Side-chain replacements in a minibinder against a Campylobacterales toxin

The target was a toxin from Campylobacterales, possibly a single domain of it.

Target sequence: MYKWNEDKNSTLKSQRGFSFDDVLSEMKENGVLDNYKHPNVDKYPNQYIYVIELGGYVHYVPYVFDGDDIFLKNIIPSRKLHKKYAKEK

Starting binder sequence: SIREELAENILEKLVEVLDQANEAAGGDKAIKGKLKVIFQKENEVIRIKDLDKLPKAVIKLLEELIETIKDNPELKAKAEELYNRAKALQ

Backbone model:
Amino acid sequence: MYKWNEDKNSTLKSQRGFSFDDVLSEMKENGVLDNYKHPNVDKYPNQYIYVIELGGYVHYVPYVFDGDDIFLKNIIPSRKLHKKYAKEK
Amino acid sequence: SIREELAENILEKLVEVLDQANEAAGGDKAIKGKLKVIFQKENEVIRIKDLDKLPKAVIKLLEELIETIKDNPELKAKAEELYNRAKALQ
Repeated sequence: MYKWNEDKNSTLKSQRGFSFDDVLSEMKENGVLDNYKHPNVDKYPNQYIYVIELGGYVHYVPYVFDGDDIFLKNIIPSRKLHKKYAKEK
Repeated sequence: SIREELAENILEKLVEVLDQANEAAGGDKAIKGKLKVIFQKENEVIRIKDLDKLPKAVIKLLEELIETIKDNPELKAKAEELYNRAKALQ
């Protein structure tokens, strides 16, 4: 089951235009572009990353496991990942 | 190039500081409104294809962010460090 902080969800939608609900819809329809453990293990020791395209631009979605659930932490646009994954399409 | 990579790394950190500024604003509608304009410009800056223009665009975005968060010393210091690094690329 996917979980998130609802206040974060609301402010992401209002300020950047995408919510975690939009992430779930995109994952269901088109899947993710990549899924890996956060490379900065010192700062983010238990975080994982979905790479996903939202509104024509690549974002990363940090998440953690919460038992059998997945807690989505943020939705962040990334120029670096966009260059990497948009070219491969 | 190294200059392009440094500008992109600064932009990545700017995106994180903007996210933190948005969280710190809480229910302050005036600050949130100013941040919404900055988020719109962020959307334009991350899409700049002409890499010669990227450092100047990052600098302008940081100037607007710093003015908006000037009463938050911790976030202001982070944004100013990024600003100084971006100016050094000019």

Nothing was measured in a laboratory: every structure and every outcome here was a computed prediction.

With R47V engineered into the binder, the target was predicted to find it a far looser partner. Arg47, in the binder's second helix, had rested against target Tyr57, and valine did too, so the contacts did not explain the drop.

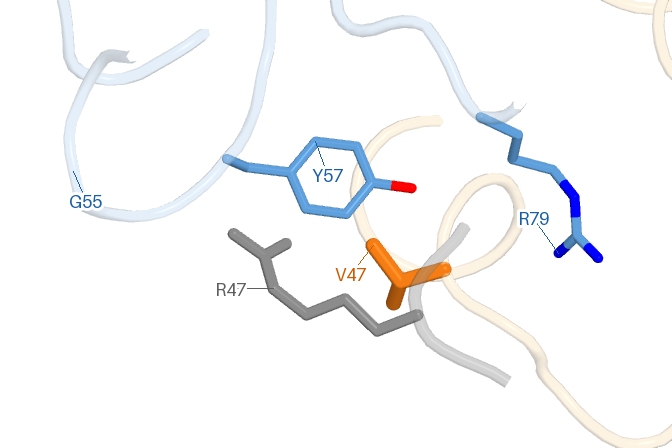
R47V near target Gly55, Tyr57 and Arg79, with the old side chain gray, the new one orange and target residues blue. Dashes in these pictures mark polar contacts in a single prediction; a bond that most other predictions lack is treated as absent in the text.

N22Y came out as a large loss for predicted binding. In the binder's first helix, Asn22 had hydrogen-bonded to target Thr11 and Gln15, whereas tyrosine only leaned on Thr11. Salt bridges to target Lys8 and Arg16 also disappeared, suggesting that the bulky ring suited this polar patch poorly.

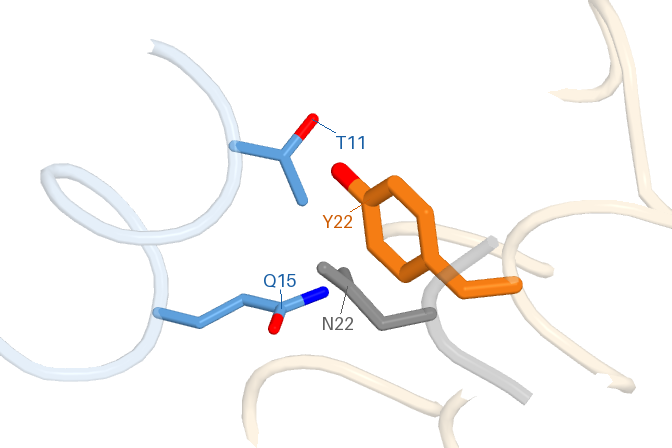
N22Y beside target Thr11 and Gln15.

When F39L/R47Q went ahead, the starting design remained by far the better predicted binder. Binder Phe39, in the second helix, had lain across target Gln15 and Arg16, but the smaller leucine reached only Arg16. Binder Gln47 stayed against target Tyr57. Neither replacement was tested alone, so the blame could not be divided.

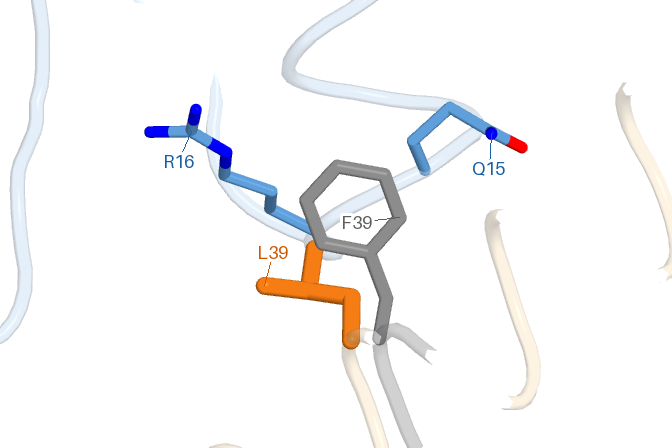
F39L beside target Gln15 and Arg16.

Consider R47P, which hurt predicted binding. Proline kept the contact with target Tyr57, while the binder's first helix lost bonds to target Arg16. Proline can strain a helix, but valine had fared even worse, so the shared problem may have been losing arginine's reach or charge.

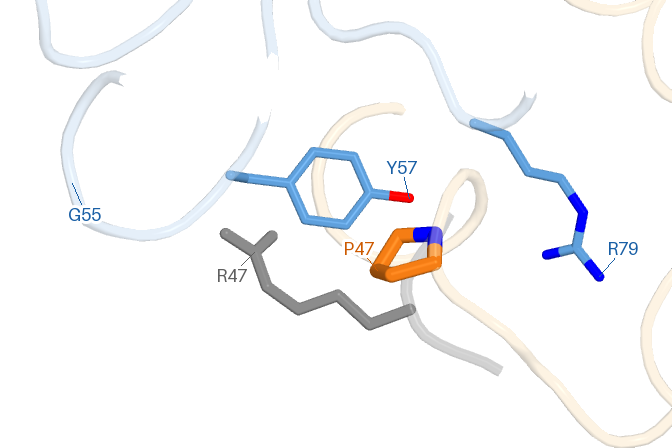
R47P near target Gly55, Tyr57 and Arg79.

With K36Q in place, the binder was predicted to fall far short of the starting design. Lys36, in its second helix, had only grazed target Ser14 and Gln15, and glutamine hydrogen-bonded to Ser14. However, binder Val15 and Asp19 lost their bonds to target Arg16, which perhaps outweighed the local gain.

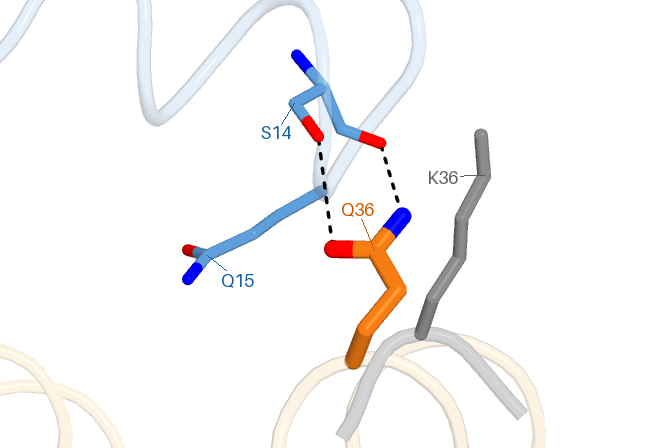
K36Q beside target Ser14 and Gln15.

Once E8D/V15N was built in, the target was predicted to have a tighter partner, and this became the best design so far. Both positions lay in the binder's first helix. Asp8 kept glutamate's salt bridges to target Arg79 and Lys83 and settled against target Lys80. Binder Val15 had touched target Pro77 and bonded to target Arg16 through its own backbone. Asparagine hydrogen-bonded to Arg16 and the Pro77 backbone while resting on target Ile76. An amide can both donate and accept hydrogen bonds, which plausibly suited this spot, although the gain belonged to the pair.

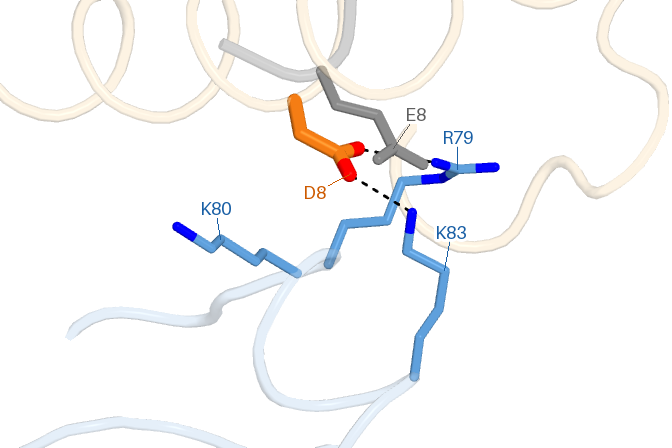
E8D beside target Arg79, Lys80 and Lys83.

E4S/K36F amounted to a large loss for predicted binding. Glu4, in the binder's first helix, had formed salt bridges with target Arg79 and Lys83, while binder Lys36 had hardly reached the target. The variant could not be placed reliably on the target, leaving its contacts and the responsible replacement unknown.

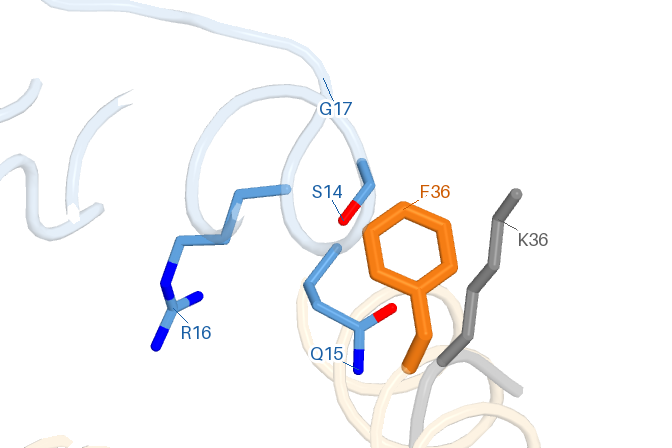
K36F laid onto the earlier design's pose, near target Ser14, Gln15, Arg16 and Gly17.

When N22Y was made on top of E8D/V15N, the best design so far stayed the better predicted binder. Tyrosine again gave up the hydrogen bond to target Gln15 and lay against target Thr11. New hydrogen bonds from binder Gln40 and Asn43 apparently did not compensate.

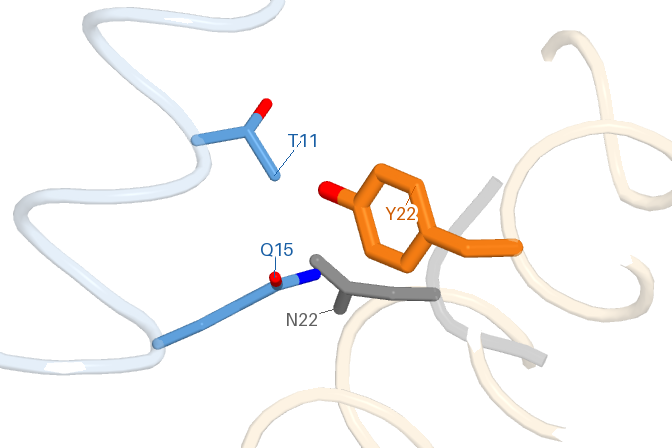
N22Y with target Thr11 and Gln15.

Take E4D, which helped predicted binding and was carried forward. Aspartate kept the salt bridges to target Arg79 and Lys83 without lying against them as glutamate had, and binder Leu11 gained contact with Arg79. The shorter, less flexible acid may have paired these charges at less cost.

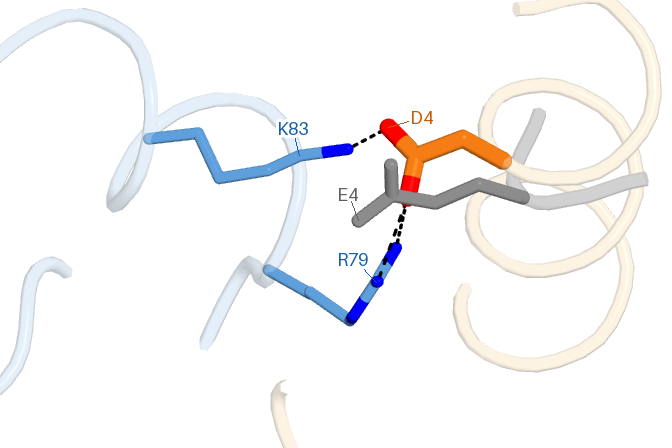
E4D beside target Arg79 and Lys83.

With P55I added, the binder outperformed the best design so far in the prediction and took its place. Neither proline nor isoleucine at this third-helix position made lasting contact with the target. Elsewhere, binder Lys36 and Gln40 gained hydrogen bonds to target Ser14, and binder Asn43 to the backbone of target Gln15, while binder Asp19 lost its salt bridge to target Arg16. The benefit was presumably indirect, perhaps through how the helices sat together.

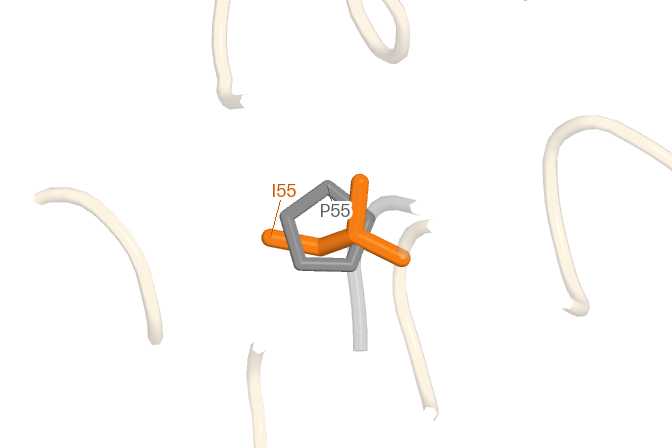
P55I, with no target residue close enough to be drawn.

With D4L/D8I engineered in, the target was expected to find the binder a much looser partner. Both aspartates had paired with target Arg79 and Lys83. Leucine only brushed those residues, and isoleucine touched target Arg79 and Lys80 without offering a charge. Nonpolar contact seemed a poor substitute on this positive patch.

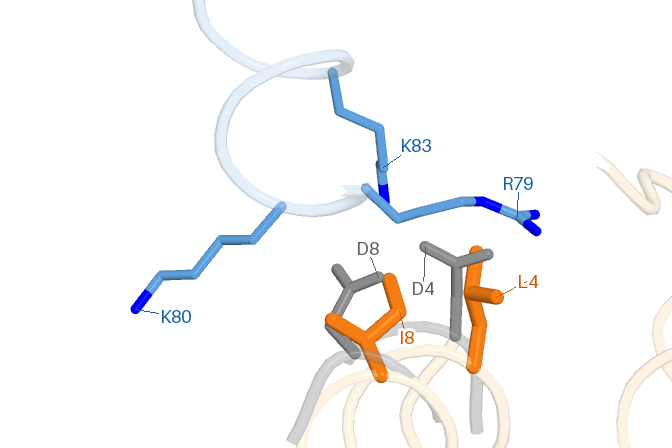
D4L/D8I beside target Arg79, Lys80 and Lys83.

D4S/N22D was close to a non-event for predicted binding and was not kept. Binder Ser4 made hydrogen bonds to target Arg79 and Lys83 in place of salt bridges, and binder Asp22 preserved the hydrogen bond to target Gln15. Small polar side chains appeared acceptable at both positions, though opposing effects could have cancelled.

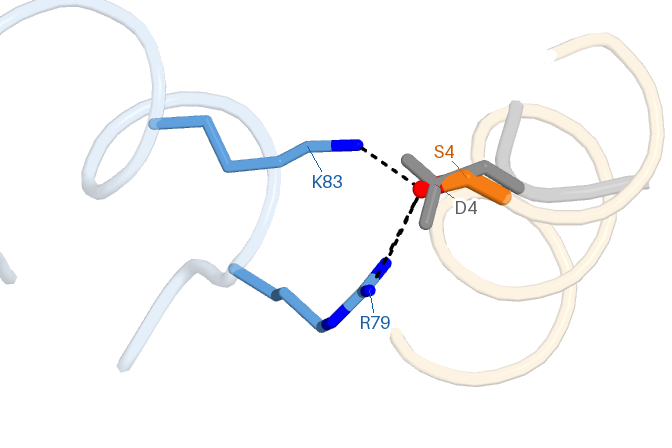
D4S beside target Arg79 and Lys83.

When N43G went ahead, the best design so far remained much the better predicted binder. Asn43, in the binder's second helix, had hydrogen-bonded to the backbone of target Gln15, and had both bonded to and leaned on target Arg16. Glycine held none of these contacts, and binder Glu42 lost its salt bridge to Arg16. Glycine's flexibility may also have loosened the helix.

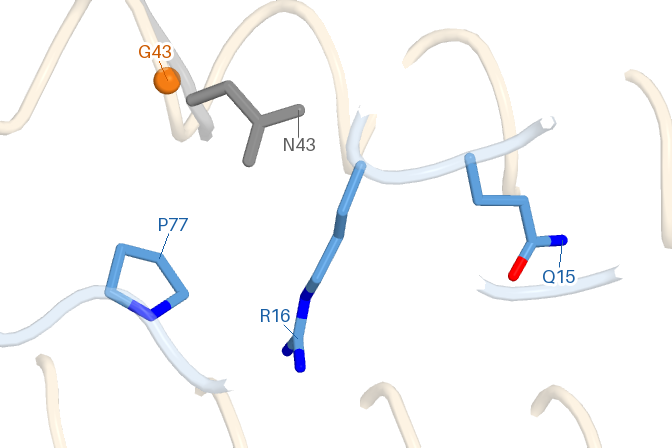
N43G near target Gln15, Arg16 and Pro77.

Turn to D4L alone, which greatly hurt predicted binding. Leucine forfeited the salt bridges and scarcely reached target Arg79 and Lys83. This replacement was therefore enough for a large loss even with binder Asp8 intact. Together with the serine results, it suggested that position 4 needed a polar group, though perhaps not a full charge.

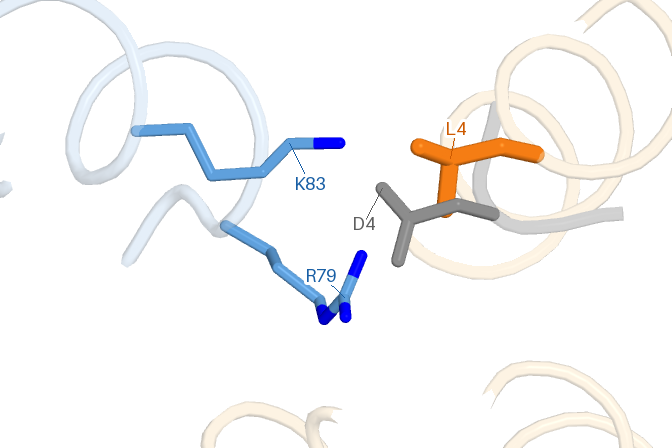
D4L beside target Arg79 and Lys83.

Carrying N15Q, the binder was predicted to underperform the best design so far. Glutamine kept the hydrogen bond to the backbone of target Pro77 but lost asparagine's contacts with target Arg16 and Ile76. The amide was the same, so the extra length probably spoiled the fit.

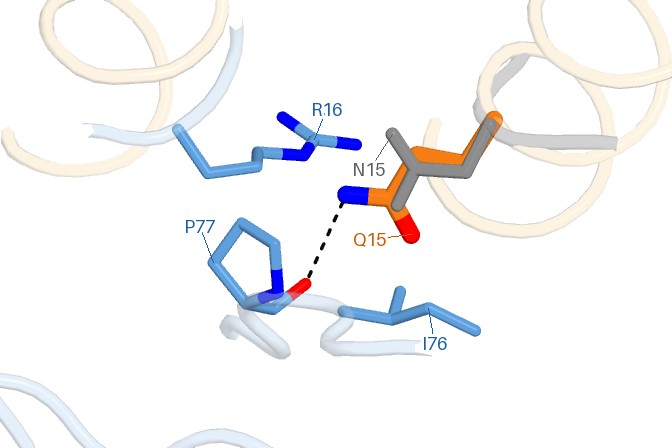
N15Q beside target Arg16, Ile76 and Pro77.

Once I48G was built in, the target was predicted to have an essentially unchanged partner, and the replacement was not retained. Neither isoleucine nor glycine in this binder loop touched the target consistently, which fitted the indifferent result.

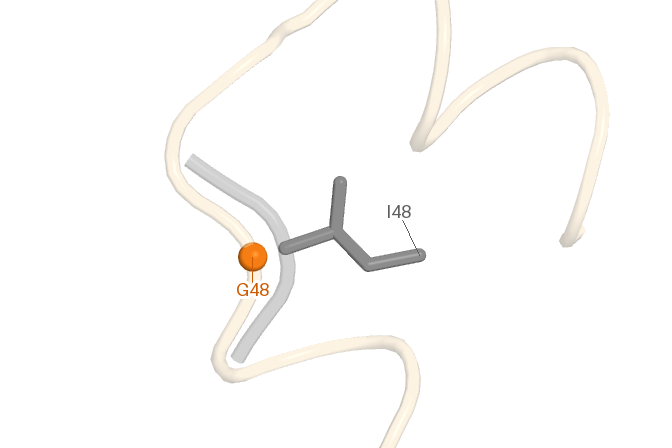
I48G, with no target residue near enough to be shown.

N43H registered as a loss for predicted binding. Histidine did not sustain asparagine's contacts with target Gln15 and Arg16, and the binder's hydrogen bonds to target Ser14 also went. Since both a ring and the absence of a side chain did worse, asparagine's particular size and bonding geometry likely mattered.

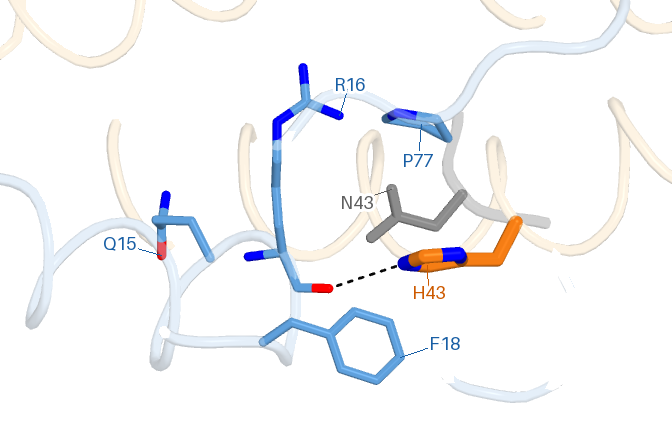
N43H near target Gln15, Arg16, Phe18 and Pro77.

The best design overall carried E4D/E8D/V15N/P55I. It was predicted to bind far better than the starting design, and its interface was modelled with confidence.

Final binder sequence: SIRDELADNILEKLNEVLDQANEAAGGDKAIKGKLKVIFQKENEVIRIKDLDKLIKAVIKLLEELIETIKDNPELKAKAEELYNRAKALQ

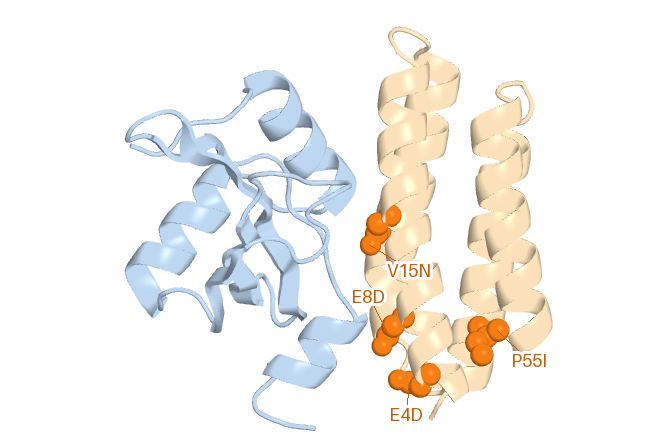
The whole final complex, with the target pale blue, the binder pale orange and the side chains that differ from the start as orange spheres.

Against this target, the predictions favored short acids at binder positions 4 and 8, facing target Arg79 and Lys83, with binder Leu11 and Leu54 resting against that arginine. They favored asparagine at binder positions 15 and 43, where it could bond to both target Arg16 and the target's backbone, and a small polar residue at binder position 22 for target Gln15. The best design also kept binder Phe39 and Glu42 at target Arg16, and binder Ile46 and Arg47 at target Tyr57. Away from the interface, isoleucine was preferred to proline at binder position 55.

On the binder, the predictions argued against leucine at position 4, tyrosine at 22, glutamine at 15 or 36, glycine or histidine at 43, and valine or proline at 47. Broadly, they favored polar side chains of a fitting length opposite the target's charged and polar groups.